# A nanobody against the heme-degrading monooxygenase HmoA

A lone methionine, flexible and hydrophobic, sits on a helix in the site considered here, flanked by small helical residues, a glutamine and two loops that each carry an aspartate. This surface belongs to the target, the heme-degrading monooxygenase HmoA from Cellvibrionaceae.

Target sequence: MIHVLIERHIGTDLESTYEAMARSTLQGAYQAAGFINGETFYDMNNHRHHYVLSKWRTLSDWQRWFHSDQRREMIGQLSAVLDGPEKITLLEN

Starting nanobody sequence: QLQLVESGGGLVQAGGSMRLSCAASRNTGNYVVGWHRQAPGKQRELVAKIFPESPYYADSVKGRFTISRDNTKNTVYLQMNSLKVEDTAVYYCAAFLSETNKWYWGQGTQVTVSS

This is the structural model for those sequences.
Amino acid sequence: MIHVLIERHIGTDLESTYEAMARSTLQGAYQAAGFINGETFYDMNNHRHHYVLSKWRTLSDWQRWFHSDQRREMIGQLSAVLDGPEKITLLEN
Amino acid sequence: QLQLVESGGGLVQAGGSMRLSCAASRNTGNYVVGWHRQAPGKQRELVAKIFPESPYYADSVKGRFTISRDNTKNTVYLQMNSLKVEDTAVYYCAAFLSETNKWYWGQGTQVTVSS
């Protein structure tokens, strides 16, 4: 089991657009093999700094989703409302 | 349908300045409008974007480039100062409409910075 932490910085005035896109992205991940669950958070002091913490059965399951055409297309659309690229941290225990 | 036409590219010496213009066929006030660039052999990268009047800059151009918008002319500008040879690329204007999740791209304008 692994955890994937994704950090995103949302562009000014783009929070509601981001939230709709992020919900759709999470729905896509929910269908992926090996996905267990996911939660979203934001920095209490900066509501444009968002986190997604997800759990996956294996690293290979995450990598298959990460490199999928579906995810690639969704991240391409998300990039319009982000200030810079997302930062991904892989975690295990 | 949104059409975007870039202009203002060309040859400039390092340390020089240049302004790019992106003329839109309609008002883009509801669009995230930005400039991307692609150097030979490299992937296309975001340079700057603006929505509605709040700019964002890639680290590589911060402090040297300025994006601005004139909605009365349906035009977005990229003022490029202190140009470097590594700024040489084809510069593309792009617009994203959040309501439709659609990207619109111009055909690009060449910027060449000579030493």
């Amino acid at each position: 089991m692994i955890h994937v932490l994704i950090e995103r910085h949302i562009g000014t005035d783009l929070e509601s657009t981001y939230e709709a896109m992020a919900r759709s992205t999470l729905q896509g991940a929910y269908q992926a093999a090996g996905f267990i669950n996911g939660e979203t958070f934001y920095d209490m002091n900066n509501h444009r700094h968002h986190y997604v913490l997800s759990k996956w059965r294996t690293l290979s399951d995450w990598q298959r989703w990460f490199h999928s055409d579906q995810r690639r297309e969704m991240i391409g659309q998300l990039s319009a409302v982000l200030d810079g690229p997302e930062k991904i941290t892989l975690l295990e225990n | 349908q949104l059409q975007l036409v870039e202009s203002g590219g060309g040859l400039v010496q390092a340390g020089g300045s240049m302004r790019l213009s992106c003329a839109a066929s309609r008002n883009t006030g509801n669009y995230v409008v930005g400039w991307h660039r692609q150097a030979p052999g490299k992937q296309r990268e975001l340079v700057a974007k603006i929505f509605p009047e709040s700019p964002y800059y890639a680290d590589s151009v911060k402090g040297r480039f300025t994006i601005s918008r004139d909605n009365t002319k349906n035009t977005v500008y990229l003022q490029m100062n202190s140009l470097k040879v590594e700024d040489t690329a084809v510069y593309y204007c792009a617009a994203f409409l959040s309501e439709t999740n659609k990207w619109y791209w111009g055909q690009g304008t060449q910027v060449t910075v000579s030493s």

All structures, and every verdict on whether a mutation helps, harms or preserves binding, are computed rather than measured. Numbering is sequential along each chain and follows no antibody scheme. Mutations are always in the binder, whose recognition loops are CDR1, CDR2 and CDR3.

## Trial 1: Phe51Ser

Phe51Ser in CDR2 ranks lower than the start, which remains the running best. A large aromatic ring gives way to a small polar group, but neither design can be placed reliably on the target, so no contact explains the drop.

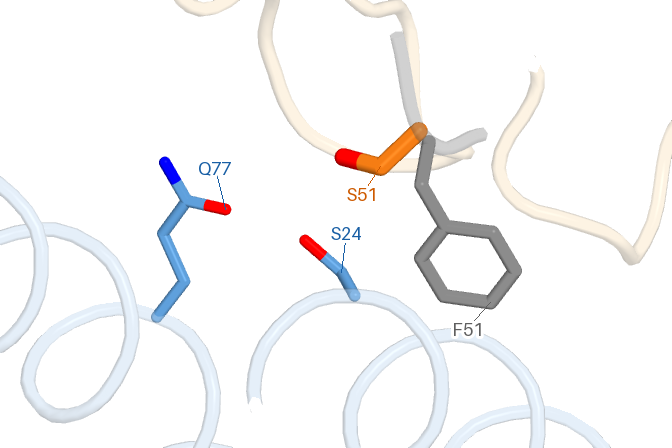
Phe51Ser near target Ser24 and Gln77, with the old binder laid onto the new pose, the old side chain gray, the new one orange and target residues blue. Dashes in these pictures mark polar contacts in a single prediction; a bond that most other predictions lack is treated as absent in the text.

## Trial 2: Phe96Asn

Phe96Asn in CDR3 is predicted to diminish binding and is dropped. Losing hydrophobic surface may be the cost, although placement is uncertain both before and after.

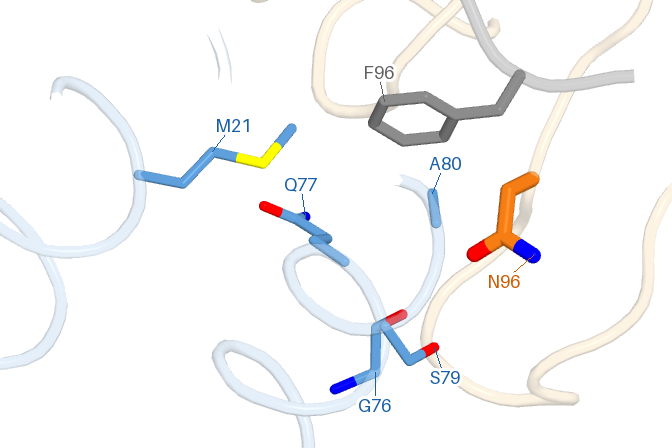
Phe96Asn with target Met21, Gly76, Gln77, Ser79 and Ala80.

## Trial 3: Phe96Arg

Phe96Arg also scores below the start, again without a dependable model of the complex. Both a neutral polar and a charged replacement fare worse, suggesting that this position prefers a hydrophobic ring.

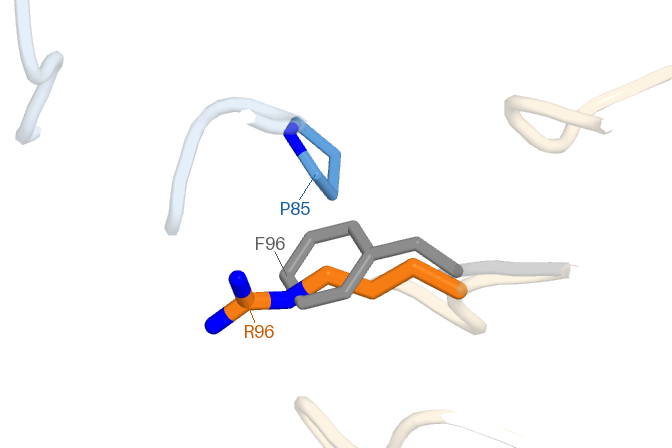
Phe96Arg near target Pro85, with the old binder laid onto the new pose.

## Trial 4: Pro52Arg + Asn101Tyr

Pro52Arg + Asn101Tyr is predicted to boost binding greatly and becomes the running best. The previously uncertain complex now has a defined arrangement. In CDR2, Arg52 forms a salt bridge with target Asp13, pairing opposite charges. In CDR3, Tyr101 lays its broad ring against target Thr17 and Met21. Both interactions are plausible contributors, but the mutations arrive together and the credit cannot be divided.

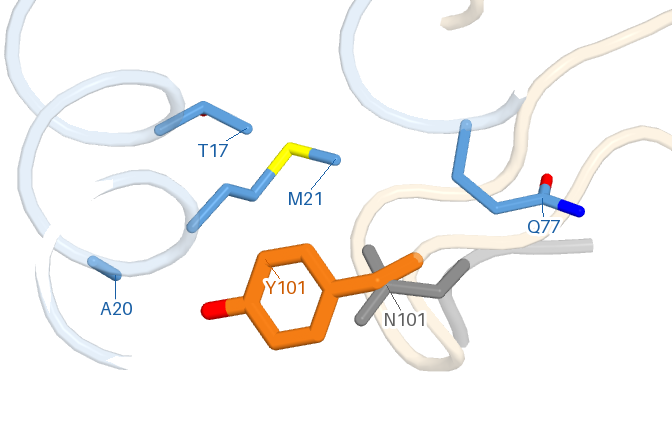
Asn101Tyr with target Thr17, Ala20, Met21 and Gln77.

## Trial 5: Leu97Ser

The predicted effect of Leu97Ser is positive, and it is carried forward. Neither side chain at this CDR3 position keeps in touch with the target, so the benefit is probably indirect, perhaps through the shape of the loop. Nearby, binder Phe96 gains contact with target Val81, and the Tyr101 backbone gains a hydrogen bond to target Gln77, while binder Trp103 stops resting on that glutamine.

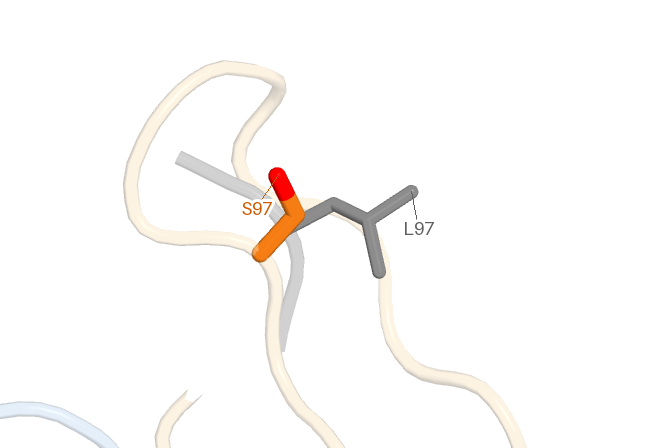
Leu97Ser, with no target residue close enough to be drawn.

## Trial 6: Tyr56Ile + Tyr101Asn

Tyr56Ile + Tyr101Asn ranks far lower than the running best and is discarded. Beforehand, Tyr56 in CDR2 lies against target Asp83 and Gly84, while Tyr101 covers target Thr17 and Met21. Afterward, the binder has no reliable placement. Removing rings from separate parts of the interface may leave too little support, though neither loss is isolated.

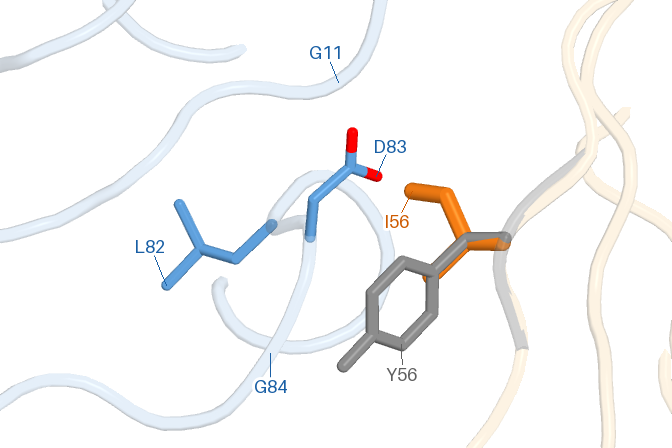
Tyr56Ile laid onto the earlier pose, near target Gly11, Leu82, Asp83 and Gly84.

## Trial 7: Val32Trp + Phe96Asn

Val32Trp + Phe96Asn is predicted to be severely damaging and is not kept. In the running best, Val32 in CDR1 meets target Leu14, and Phe96 nestles among target Met21, Gln77, Ala80 and Val81. The variant lacks a convincing docked arrangement. Tryptophan may crowd a space suited to valine, while asparagine poorly matches a largely hydrophobic patch. Phe96Asn was already unfavorable alone, but the share of Val32Trp is unknown.

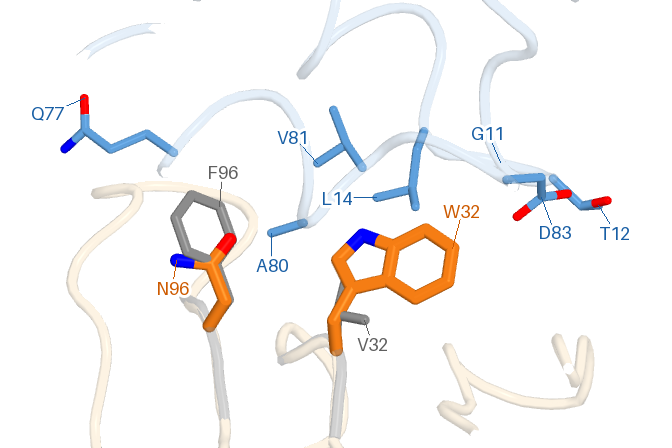
Val32Trp + Phe96Asn laid onto the earlier pose, with target residues including Leu14, Gln77, Ala80 and Val81.

## Trial 8: Ser98Leu

Ser98Leu scores above the running best and replaces it. Serine at this CDR3 position only grazes target Leu14 and Thr17, whereas leucine settles against Leu14. Burying nonpolar surfaces together probably accounts for the gain, which comes even though binder Phe96 loses its contact with target Val81.

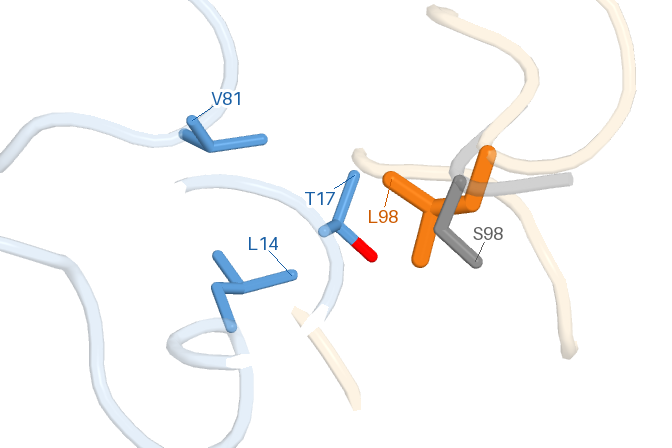
Ser98Leu with target Leu14, Thr17 and Val81.

## Trial 9: Tyr56Phe + Phe96Leu

For Tyr56Phe + Phe96Leu, the predicted effect is strongly negative, and the running best stands. Phe56 still lies against target Asp83 and Gly84, but without a hydroxyl it loses the hydrogen bond to the Gly84 backbone. Leu96 retains target Ala80 but no longer reaches Met21 or Gln77, although binder Tyr101 now leans on the latter. Either mutation could dominate. Even conservative substitutions can remove specific interactions.

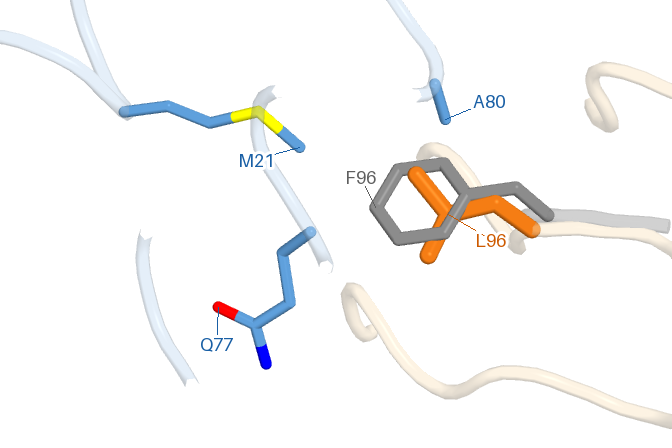
Phe96Leu with target Met21, Gln77 and Ala80.

## Trial 10: Ser54Tyr + Glu99Arg

Ser54Tyr + Glu99Arg is predicted to be tolerated, ranking about level with the running best, and is not adopted. Ser54 in CDR2 touches target Thr12, and tyrosine extends this to Asp13, while binder Arg52 loses its close packing against that aspartate. Position 99 in CDR3 makes no lasting target contact with either charge.

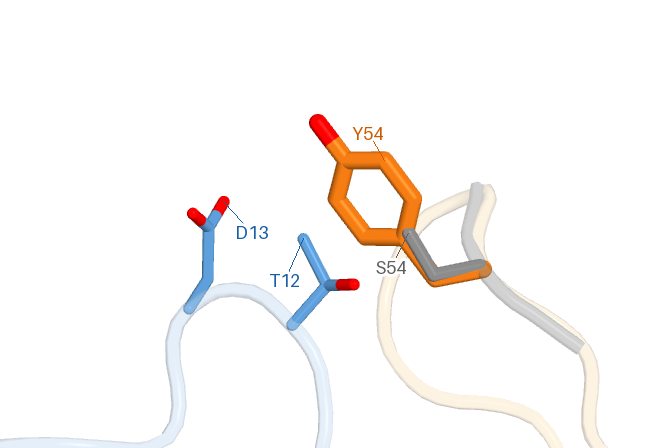
Ser54Tyr, from the double mutant, with target Thr12 and Asp13.

## Trial 11: Ser54Tyr

Ser54Tyr alone also scores about the same, leaving the running best unchanged. The exchange recurs: Tyr54 gains packing against target Asp13 as Arg52 gives it up, so the effects may cancel. Comparison with the previous trial suggests that Glu99Arg matters little.

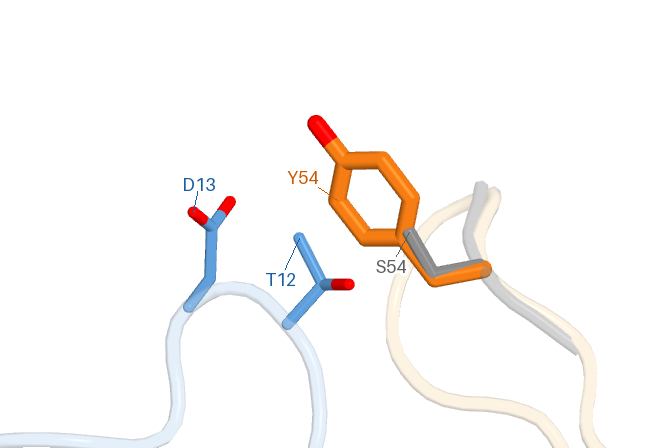
Ser54Tyr alone, with target Thr12 and Asp13.

## Trial 12: Phe51Tyr + Leu98Val

The predicted effect of Phe51Tyr + Leu98Val is neutral, and neither mutation is carried forward. Tyr51 covers target Asp13 and Leu14 just as phenylalanine does. The shorter Val98 merely brushes target Leu14 and Thr17, and binder Arg52 loses packing against target Asp13. Valine may retain enough hydrophobic character, or tyrosine may compensate; the contacts do not settle the matter.

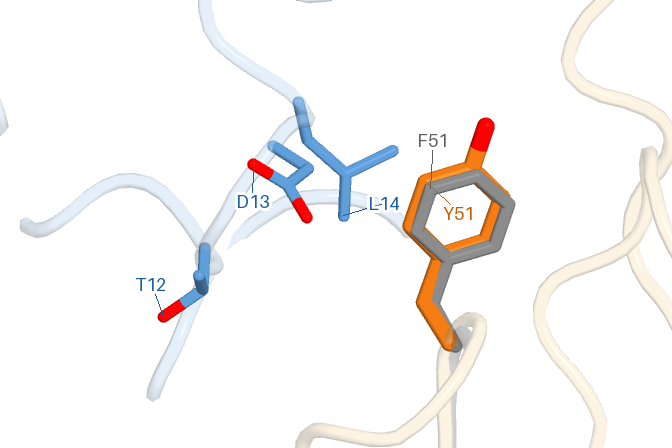
Phe51Tyr with target Thr12, Asp13 and Leu14.

## Trial 13: Arg52Tyr

Arg52Tyr is predicted to diminish binding and is set aside. Arginine both lies against target Asp13 and forms a salt bridge with it, whereas uncharged tyrosine hardly reaches it. Binder Tyr56 also loses its hydrogen bond to target Gly84. The charge pair therefore appears useful, and may help hold the rest of CDR2 in place.

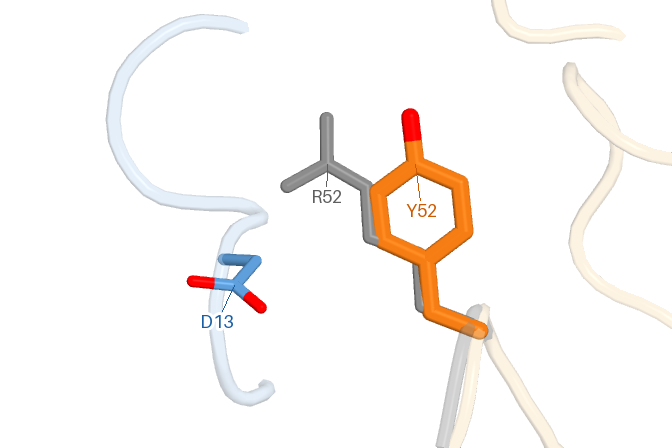
Arg52Tyr with target Asp13.

## Trial 14: Tyr101Gly

Tyr101Gly ranks lower, so the running best keeps its tyrosine. Glycine preserves the hydrogen bond from the binder backbone to target Gln77, but has no side chain to cover target Thr17 and Met21. This suggests that the ring contributes in itself, although glycine may also loosen the loop.

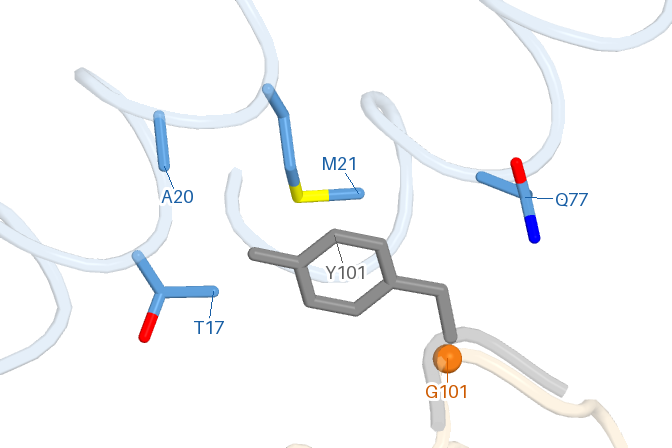
Tyr101Gly with target Thr17, Ala20, Met21 and Gln77.

## Trial 15: Lys49Ile + Tyr56His

Lys49Ile + Tyr56His scores far below the running best and is rejected. Lys49 in CDR2 donates hydrogen bonds to the backbone of target Ser79, Ala80 and Leu82, at a helix end where exposed carbonyls suit a positive amine. An isoleucine side chain cannot do this. The binder adopts a different pose, with Ile49 skimming target Met21, Gln77, Ala80 and Val81. His56 sits on target Thr17 and Met21, away from the Asp83 and Gly84 that tyrosine covers. Either mutation, or both, could drive the shift.

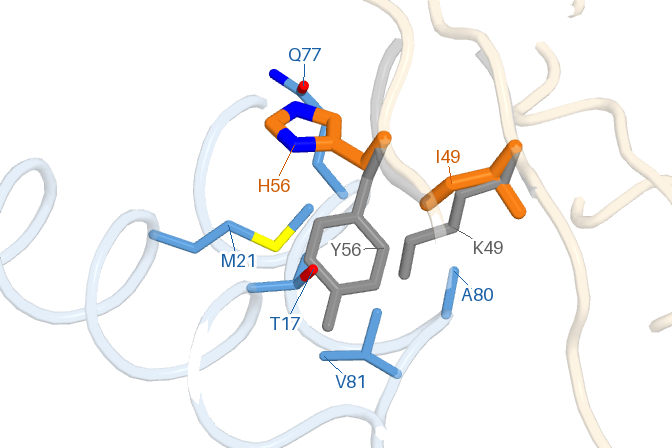
Lys49Ile + Tyr56His with target Thr17, Met21, Gln77, Ala80 and Val81, the old binder laid onto the new pose.

## Trial 16: Lys49Asn + Phe51Tyr

Lys49Asn + Phe51Tyr is predicted to be highly damaging and is not retained. No trustworthy pose remains, so neither the lysine's former backbone partners nor the ring's contacts with target Asp13 and Leu14 can be followed in the variant. Because Phe51Tyr was tolerated alongside Leu98Val, suspicion falls on Lys49Asn: asparagine is uncharged and probably too short to reach the helix end.

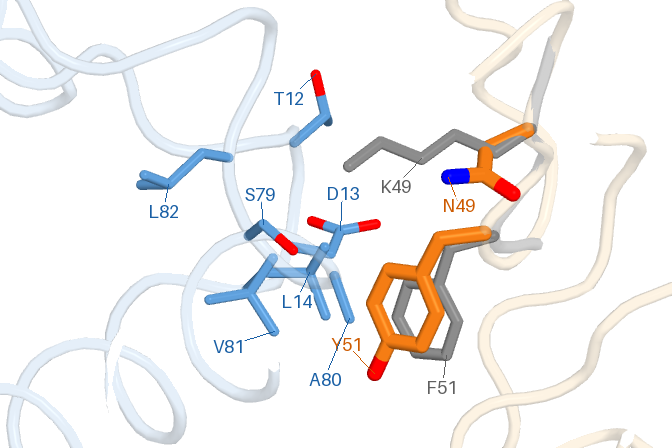
Lys49Asn + Phe51Tyr laid onto the earlier pose, with target residues including Asp13, Leu14, Ser79, Ala80 and Leu82.

## The overall best: Pro52Arg + Leu97Ser + Ser98Leu + Asn101Tyr

The design from trial 8 is the overall best. It ranks far higher than the start, and its interface is modelled with confidence.

Final sequence: QLQLVESGGGLVQAGGSMRLSCAASRNTGNYVVGWHRQAPGKQRELVAKIFRESPYYADSVKGRFTISRDNTKNTVYLQMNSLKVEDTAVYYCAAFSLETYKWYWGQGTQVTVSS

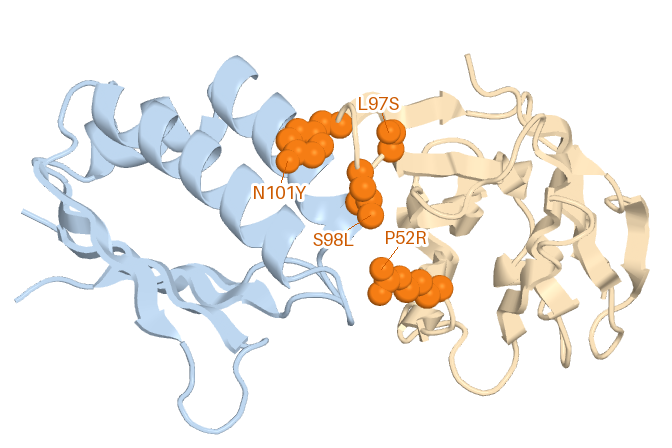
The whole final complex, with the target pale blue, the binder pale orange and the side chains that differ from the start as orange spheres.

## What this target wants from a binder

In CDR2, the predictions favor long, positive side chains: Lys49 for the target backbone at Ser79, Ala80 and Leu82, and Arg52 for target Asp13. They also favor an aromatic ring at position 51, over target Asp13 and Leu14, and tyrosine at 56, whose hydroxyl reaches target Gly84.

In CDR3, they favor aromatic Phe96 and Tyr101 around target Met21, a hydrophobic residue such as leucine at 98 beside target Leu14, and serine over leucine at 97. Binder Val32 also meets Leu14, while Trp103, never varied, rests on target Ala80 and hydrogen-bonds to the Gly76 backbone. The changes tried at binder positions 54 and 99 offer no predicted gain.

The predictions argue against polar replacements at 96, serine at 51, and removing the charge at 52 or the ring at 101. Replacing Lys49 or Tyr56 and enlarging Val32 also look risky, although that evidence comes only from paired mutations.